Student: The target is the yeast GTPase-activating protein BEM2: VPLEDVCERENTLIPTIVVKLLEEIELRGLDEVGLYRIPGSIGSINALKNAFDEEGATDNSFTLEDDRWFEVNAIAGCFKMYLRELPDSLFSHAMVNDFTDLAIKYKAHAMVNEEYKRMMNELLQKLPTCYYQTLKRIVFHLNKVHQHVVNNKMDASNLAIVFSMSFINQEDLANSMGSRLGAVQTILQDFIKNPNDYF

The starting antibody Fv, numbered sequentially along each chain, is: VH: EVQLVQSGAEVKKPGATVKISCKVSGYSFTSYDIHWVQQAPGKGLEWMGNIDPSGSYTYYNQKFKDKATITADKSTDTAYMELSSLRSEDTAVYFCARLPSSDVWNYFDYWGQGTLVTVSS VL: DIQMTQSPSSVSASVGDRVTITCRASQAIRNYLAWYQQKPGKAPKLLIYDASNLQSGVPSRFSGSGSGTDFTLTISSLQPEDFATYYCQQYDKYTFGGGTKVEIK

Predicted complex (target, then binder):
């Protein structure tokens, strides 16, 4: 289901499933070694996703404080599954080239940092509201994960790599622009390290 | 153009060690994991383990955790797999393959050409 | 761990034939399955990802279907270059099916 349709249907700025999954990881998973890199079992991930589809959509009291959901890596995996199954990437298919072209120019030293940040902020403001707010929530979440790197071993660079496929779909990547994946990683790393510069 | 180029075939005696290389080009080495896959003669494919070159993070199939050691060298864009205490049943073709780093549910879009390791007494 | 049961183990077919290969997962894996083609002495080549998505550069005679536990690879009109062994692969810990060898009749 498209991100905009979920937000419209729920009358929210961020999908409820995203908020609940991220809150639970922030509550009890920030020190998990290899968070977002070590997989949860697909059986546990499927069970959690199905519970959201059946219970969480109609019951505001639905909570992840349940013995069924003890595995932090399954909660993290469910979040990654949700992002993977969105019909459009978080930079949107319409705008992903604008984001990545800007980062490519910056990496090639074709603009100064202040100009890069200004233009990146302009692009972010062009995203639909639910894309922007969902991206913001994710970036601040990953900043919290980054802050726990001593324990979880997941710094901003690793997190940017792990989440890069959520921001560019396989078709856009397959157009032989391997530099676009690197550009996404550069953007995400900067967002994760410096979220207040952008959000 | 993405390429994964592996070192050449090896013939070893039982008990020996072999180190297979997988040099990549055409993409950023640290943006993708390198995985290793065994194909024994007349058999199918079996995943052995992987490395994330950005921090040298490894994850192994339990079957191979005492057999294989996977490493990476960012300065040469090369991943390695060392097989120790070789036995005749380790005779196989060994492939390296890539997928985006830490993407736990994905597929291998590019593969190395394979390295035949023959262990004969 | 998830087991992949691939059938048949071999198929004898002629150029122009429709060939169907199946994989069954021991538990539900949604659409997280890929298909590979491997010719003798060569590395596997990705054909289909996410159960039904055709990889760039792969001929349209290849198609994939299925979700959950049952998956199918179909070659609508077999060509001489399609005689090879085919493998499915589920994404969690990268378990492969046992392979299906497509041979000339």
């Amino acid at each position: 289901v498209p991100l905009e349709d979920v937000c419209e249907r729920e009358n929210t700025l961020i999908p409820t499933i995203v908020v609940k999954l991220l809150e639970e990881i922030e509550l009890r998973g920030l020190d998990e070694v290899g968070l977002y890199r070590i997989p949860g079992s697909i059986g546990s991930i499927n069970a959690l996703k199905n519970a959201f589809d059946e219970e969480g959509a109609t019951d505001n009291s639905f909570t992840l404080e349940d013995d069924r959901w003890f595995e932090v890596n399954a909660i993290a995996g469910c979040f990654k599954m949700y992002l993977r199954e969105l019909p459009d990437s978080l930079f949107s298919h319409a705008m992903v080239n604008d984001f990545t072209d800007l980062a490519i120019k910056y990496k090639a030293h074709a603009m100064v940092n202040e100009e890069y940040k200004r233009m990146m902020n302009e692009l972010l403001q062009k995203l639909p509201t639910c894309y922007y707010q969902t991206l913001k929530r994710i970036v601040f979440h990953l900043n919290k994960v980054h802050q726990h790197v001593v324990n979880n071993k997941m710094d901003a660079s690793n997190l940017a790599i792990v989440f890069s496929m959520s921001f560019i779909n396989q078709e856009d990547l397959a157009n032989s622009m391997g530099s676009r994946l690197g550009a996404v990683q550069t953007i995400l790393q900067d967002f994760i390290k410096n979220p207040n510069d952008y959000f | 153009e993405v390429q994964l180029v592996q070192s050449g075939a090896e013939v070893k005696k039982p008990g020996a060690t072999v180190k297979i290389s997988c040099k990549v080009s055409g993409y950023s080495f640290t943006s993708y994991d390198i995985h290793w896959v065994q194909q024994a003669p007349g058999k199918g494919l079996e995943w052995m383990g992987n490395i994330d070159p950005s921090g040298s993070y490894t994850y192994y199939n339990q079957k191979f955790k005492d057999k294989a050691t996977i490493t990476a060298d960012k300065s040469t864009d090369t991943a390695y797999m060392e097989l120790s205490s070789l036995r005749s049943e380790d005779t196989a073709v060994y492939f390296c393959a890539r997928l985006p780093s830490s993407d736990v549910w994905n597929y291998f879009d590019y593969w190395g050409q394979g390295t035949l390791v023959t262990v004969s007494s | 761990d998830i087991q992949m049961t691939q059938s048949p183990s071999s198929v004898s077919a002629s150029v122009g034939d429709r060939v169907t290969i199946t994989c069954r997962a021991s538990q539900a894996i949604r659409n997280y399955l890929a298909w590979y083609q491997q010719k003798p002495g060569k590395a596997p080549k990705l054909l289909i990802y996410d159960a039904s998505n055709l990889q760039s550069g792969v001929p349209s005679r290849f198609s994939g279907s299925g979700s959950g536990t049952d998956f199918t690879l179909t070659i609508s009109s077999l060509q001489p270059e399609d005689f090879a062994t085919y493998y499915c692969q589920q994404y969690d810990k990268y378990t492969f099916g046992g392979g299906t060898k497509v041979e000339i009749k």

Tutor: All structures and changes in binding described here are computed predictions, not measurements.

Student: Suppose heavy-chain S101Y, in CDR-H3, is present. Does the antibody become a poorer binder?

Tutor: Yes, it is predicted to be poorer. A small side chain becomes a large aromatic one, but neither version is placed reliably on the target, so contacts cannot explain the loss. The start remains the working design.

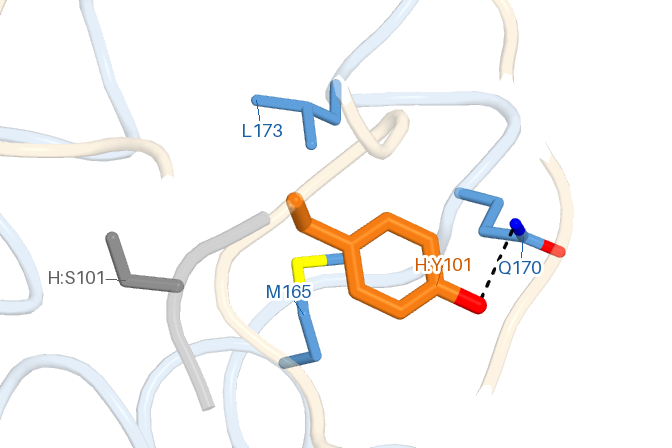
Heavy-chain S101Y is shown with the old binder laid onto the new pose, the old side chain gray, the new one orange, and target M165, Q170 and L173 blue. Throughout, dashed lines are the polar contacts of just the one model drawn; the description keeps to bonds found in a majority of the models.

Student: Is binding increased, decreased or unchanged by heavy-chain S101Q?

Tutor: Decreased, in the prediction. Glutamine offers a longer polar arm, but the binding geometry is again too uncertain to interpret. The replacement is dropped.

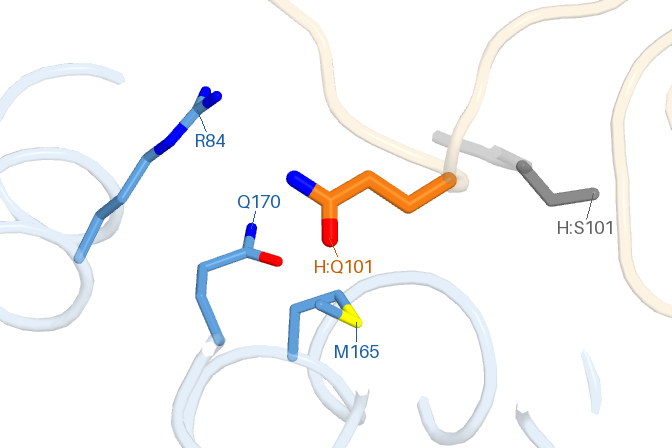
Heavy-chain S101Q appears with target R84, M165 and Q170, the old binder overlaid on the new pose.

Student: What's the likely effect of heavy-chain S31M with S101K?

Tutor: Likely no real change in predicted binding. With a hydrophobic methionine in CDR-H1 and a positive lysine in CDR-H3, the antibody still has no dependable placement. The working design stays.

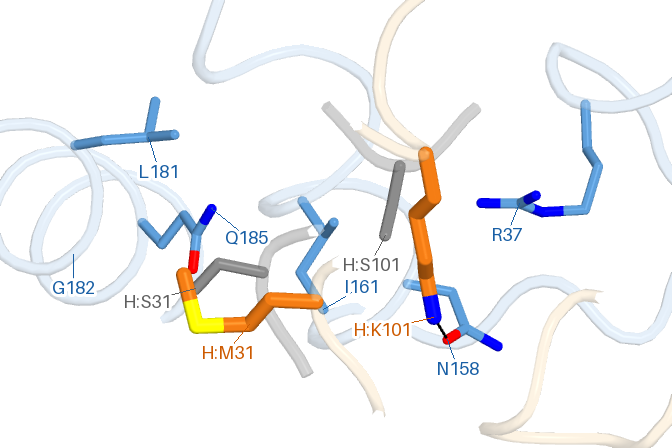
Heavy-chain S31M and S101K are drawn with target R37, N158, I161, L181, G182 and Q185.

Student: Does pairing heavy-chain N50W with S101Y favour or disfavour binding?

Tutor: It favours predicted binding, and a defined pose emerges. Heavy-chain W50, in CDR-H2, lies against target R37, while heavy-chain Y101 hydrogen-bonds to target R84 and rests on M165. Since the tyrosine alone fares worse, adding tryptophan makes the difference, perhaps because its broad ring suits arginine's flat charged end. This candidate becomes the working design.

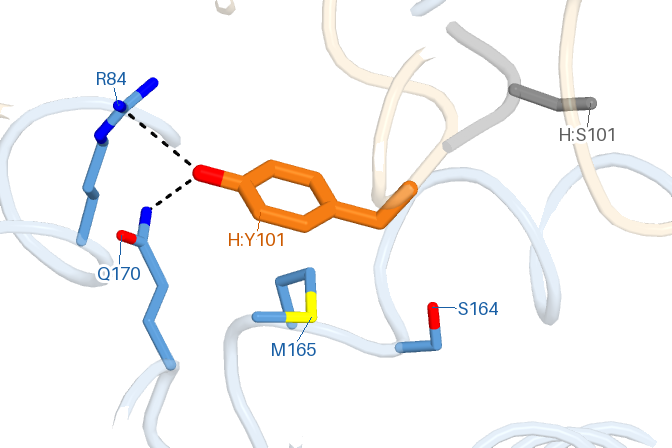
Heavy-chain S101Y appears with target R84, S164, M165 and Q170, the old binder superimposed on the new pose.

Student: How do heavy-chain S31I and Y101S together alter the interaction?

Tutor: The modelled interaction is greatly diminished, and the pose becomes uncertain again. The candidate gives up the serine that hydrogen-bonds to target Q185 and the tyrosine that meets target R84 and M165. Either loss could matter, and heavy-chain W50 evidently cannot hold the pose by itself. Neither replacement is kept.

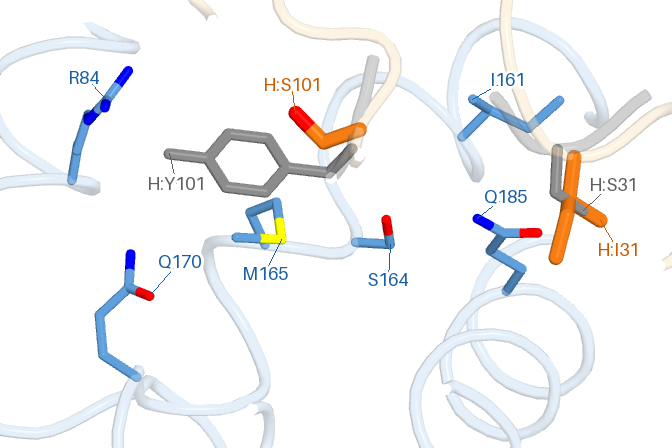
Heavy-chain S31I and Y101S are shown with target R84, I161, S164, M165, Q170 and Q185.

Student: Is the candidate with heavy-chain Y101V and S102F predicted to bind more strongly?

Tutor: No, it appears to bind more weakly. Valine touches target M165 and Q170 but lacks tyrosine's hydrogen bond to R84. Phenylalanine settles against target I161 and L181, where serine only grazes the surface. Elsewhere, heavy-chain D103 loses its salt bridge to target R84. The added packing may not repay the lost polar contacts, and the working design stands.

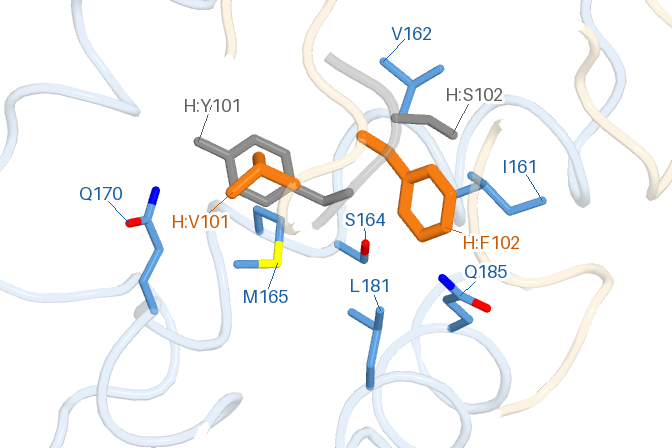
Heavy-chain Y101V and S102F are drawn with target I161, V162, M165, Q170 and L181.

Student: Suppose heavy-chain D33W and light-chain A28D are present. Is the antibody a poorer binder?

Tutor: No, it is predicted to be a better one. In CDR-H1, aspartate's salt bridge to target R37 gives way to tryptophan packing against R37 and V162. In CDR-L1, position 28 hydrogen-bonds through its backbone to target N46 both before and after. That suggests the tryptophan's packing drives the gain, though the pair is not separated. Both are carried forward, despite heavy-chain D103 losing its bridge to target R84.

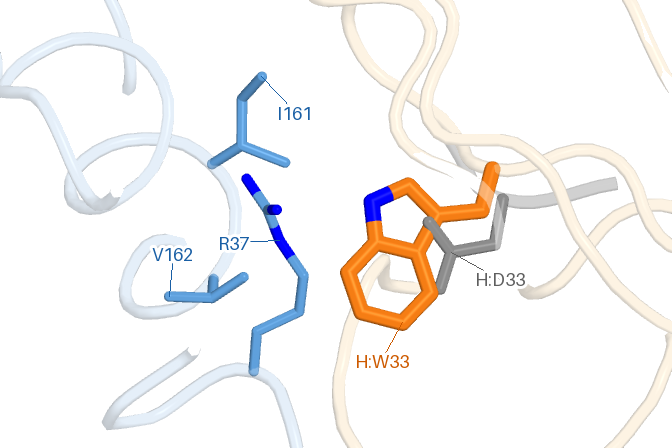
Heavy-chain D33W is shown with target R37, I161 and V162.

Student: How would you classify binding with heavy-chain G55S and Y101L: increased, decreased or unchanged?

Tutor: Essentially unchanged, as computed. In CDR-H2, glycine has no lasting contact, and serine merely brushes target R37 and N158. In the working design, heavy-chain Y101 now lies against target M165, Q170 and L173 and hydrogen-bonds to the backbone of I168, N169 and Q170. Leucine forfeits those bonds but fits against target M165, L173 and L181, so hydrophobic packing may compensate. The candidate is not adopted.

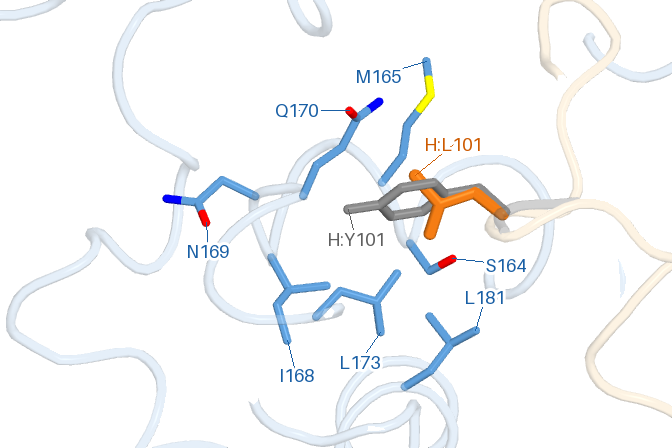
Heavy-chain Y101L appears among target M165, I168, N169, Q170, L173 and L181.

Student: What's the likely effect of heavy-chain S31F plus G55E?

Tutor: Little change in binding is expected. Phenylalanine trades serine's hydrogen bonds to target Q185 for contact with G182. Glutamate, unlike glycine, hydrogen-bonds to target N158, but it also approaches the similarly charged D155, and heavy-chain S54 loses its own bond to N158. Gains and losses plausibly cancel, and neither replacement is retained.

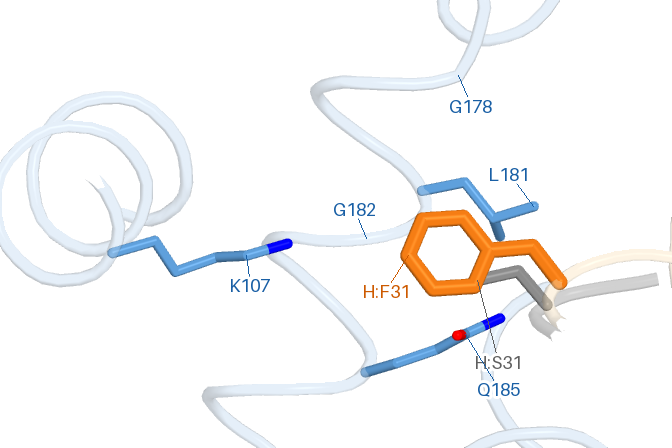
Heavy-chain S31F is drawn with target K107, G178, L181, G182 and Q185.

Student: Do heavy-chain Y32L and light-chain D50E favour or disfavour binding?

Tutor: Neither, according to the prediction. In CDR-H1, tyrosine rests on target L181, which leucine hardly reaches. In CDR-L2, glutamate preserves aspartate's salt bridge to target R84, suggesting that either acid can serve. The working design stays as it is.

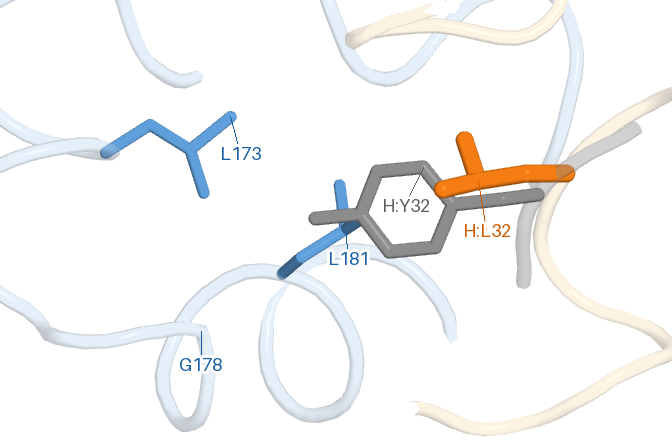
Heavy-chain Y32L is shown with target L173, G178 and L181.

Student: How do heavy-chain G55D and V104F alter the interaction?

Tutor: The predicted interaction is greatly enhanced. Where glycine offers no stable contact, aspartate forms a salt bridge with target R37 and a hydrogen bond to N158. In CDR-H3, valine touches target R37 and P39, whereas the larger phenylalanine also spreads across Y36, I38 and K80. Charge pairing and fuller packing around the same target loop may both contribute, in unknown shares. Both replacements enter the working design.

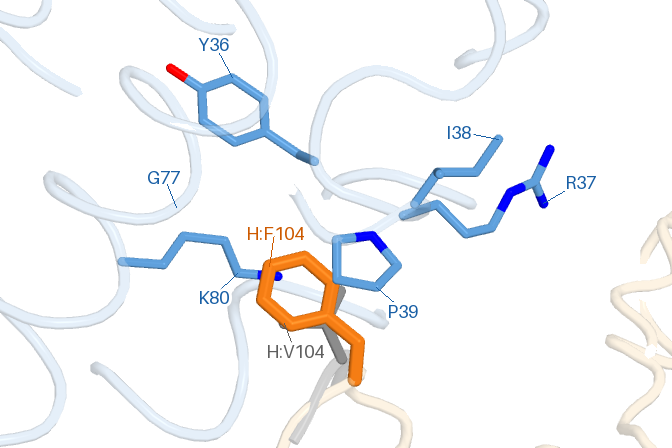
Heavy-chain V104F appears with target Y36, R37, I38, P39, G77 and K80.

Student: Is the candidate with heavy-chain T30R and light-chain Y91E predicted to bind more strongly?

Tutor: No, weaker binding is predicted. The CDR-H1 position only skims target I161 with either residue. In CDR-L3, tyrosine's packing against target R84 becomes a salt bridge, while heavy-chain F104 loses contact with target Y36 and heavy-chain Y107 loses its bond to target Q170. A ring may suit this spot better because light-chain D50 already supplies an acid, although the arginine replacement could share the blame. Both are discarded.

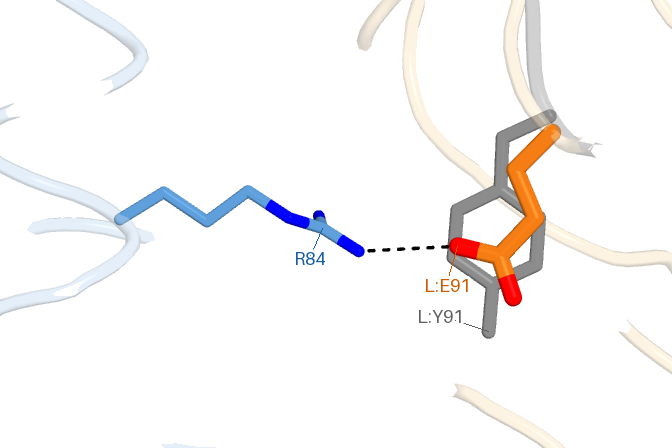
Light-chain Y91E is drawn with target R84.

Student: Suppose heavy-chain D55R and Y107N are present. Does that make a poorer binder?

Tutor: Yes, a poorer one as modelled. In CDR-H3, asparagine keeps tyrosine's hydrogen bond to target Q170. Arginine pairs with target D155 and leans on N158, giving up aspartate's bridge to R37 and hydrogen bond to N158. Heavy-chain W33 and W50 also lose their hold on target R37, so disruption around that residue is a plausible cause. The working design is retained.

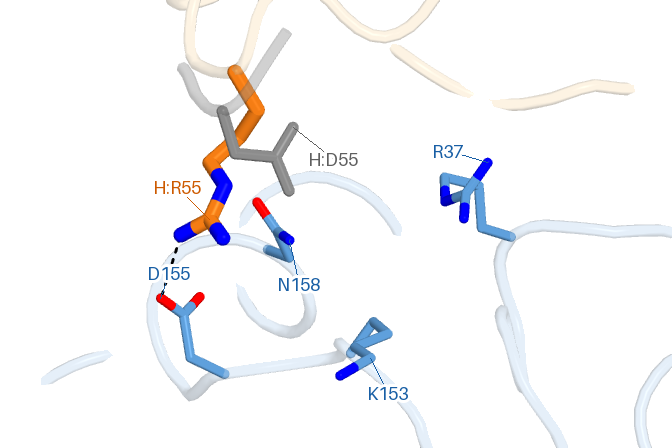
Heavy-chain D55R is shown with target R37, K153, D155 and N158.

Student: With heavy-chain F104M and light-chain R30Y, is binding increased, decreased or unchanged?

Tutor: About unchanged in the prediction, though the pose shifts. Methionine makes only glancing contacts in place of phenylalanine's broad packing. In CDR-L1, tyrosine rests on target N46. It loses arginine's hydrogen bond there, along with contact with target M81 and a salt bridge to E85, but avoids a like charge near K49. New packing, such as heavy-chain W33 on target I161, may compensate, though the contacts do not clearly explain the tie. Neither replacement is kept.

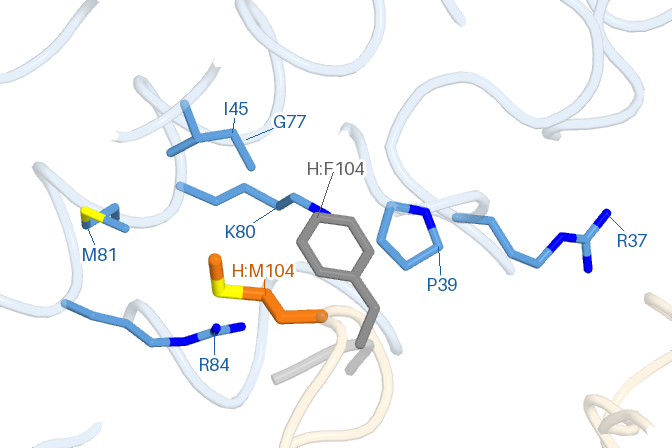
Heavy-chain F104M appears with target R37, P39, I45, G77, K80, M81 and R84.

Student: Which candidate ranks best overall?

Tutor: The one carrying heavy-chain D33W, N50W, G55D, S101Y and V104F with light-chain A28D. It has a confidently modelled interface and is predicted to bind far better than the start.

Its sequence is: VH: EVQLVQSGAEVKKPGATVKISCKVSGYSFTSYWIHWVQQAPGKGLEWMGWIDPSDSYTYYNQKFKDKATITADKSTDTAYMELSSLRSEDTAVYFCARLPYSDFWNYFDYWGQGTLVTVSS VL: DIQMTQSPSSVSASVGDRVTITCRASQDIRNYLAWYQQKPGKAPKLLIYDASNLQSGVPSRFSGSGSGTDFTLTISSLQPEDFATYYCQQYDKYTFGGGTKVEIK

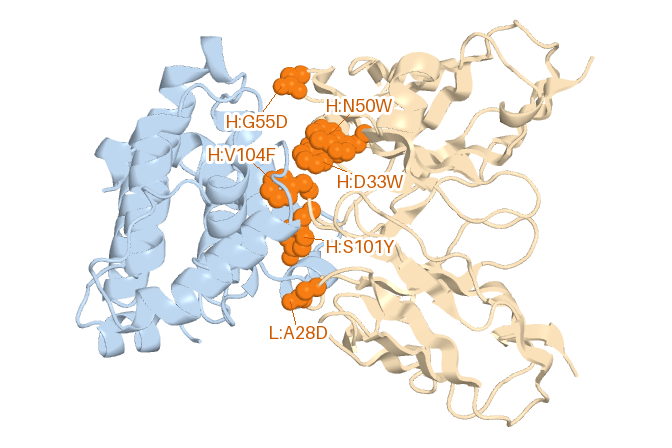
The whole final complex is shown with the target pale blue, the binder pale orange, and side chains that differ from the start as orange spheres.

Student: What does this target want from a binder?

Tutor: The predictions favour surrounding target R37 with rings and acids: heavy-chain W33, W50 and F104 for packing, and heavy-chain D52 and D55 for charge pairing. With W50 present, they favour a sizeable side chain at heavy-chain 101, tyrosine or leucine, against target M165 and L173. On the helix bearing target K80, M81 and R84, the best model again combines rings, heavy-chain W105 and light-chain Y32 and Y91, with acids, heavy-chain D103 and light-chain D50.

The predictions disfavour candidates that shrink heavy-chain Y101 to serine or valine, reverse the charge at heavy-chain 55, or trade light-chain Y91 for an acid. Each of those comes paired with another replacement, so the individual warnings are inferences. Overall, they favour a new salt bridge when the surrounding aromatic packing survives.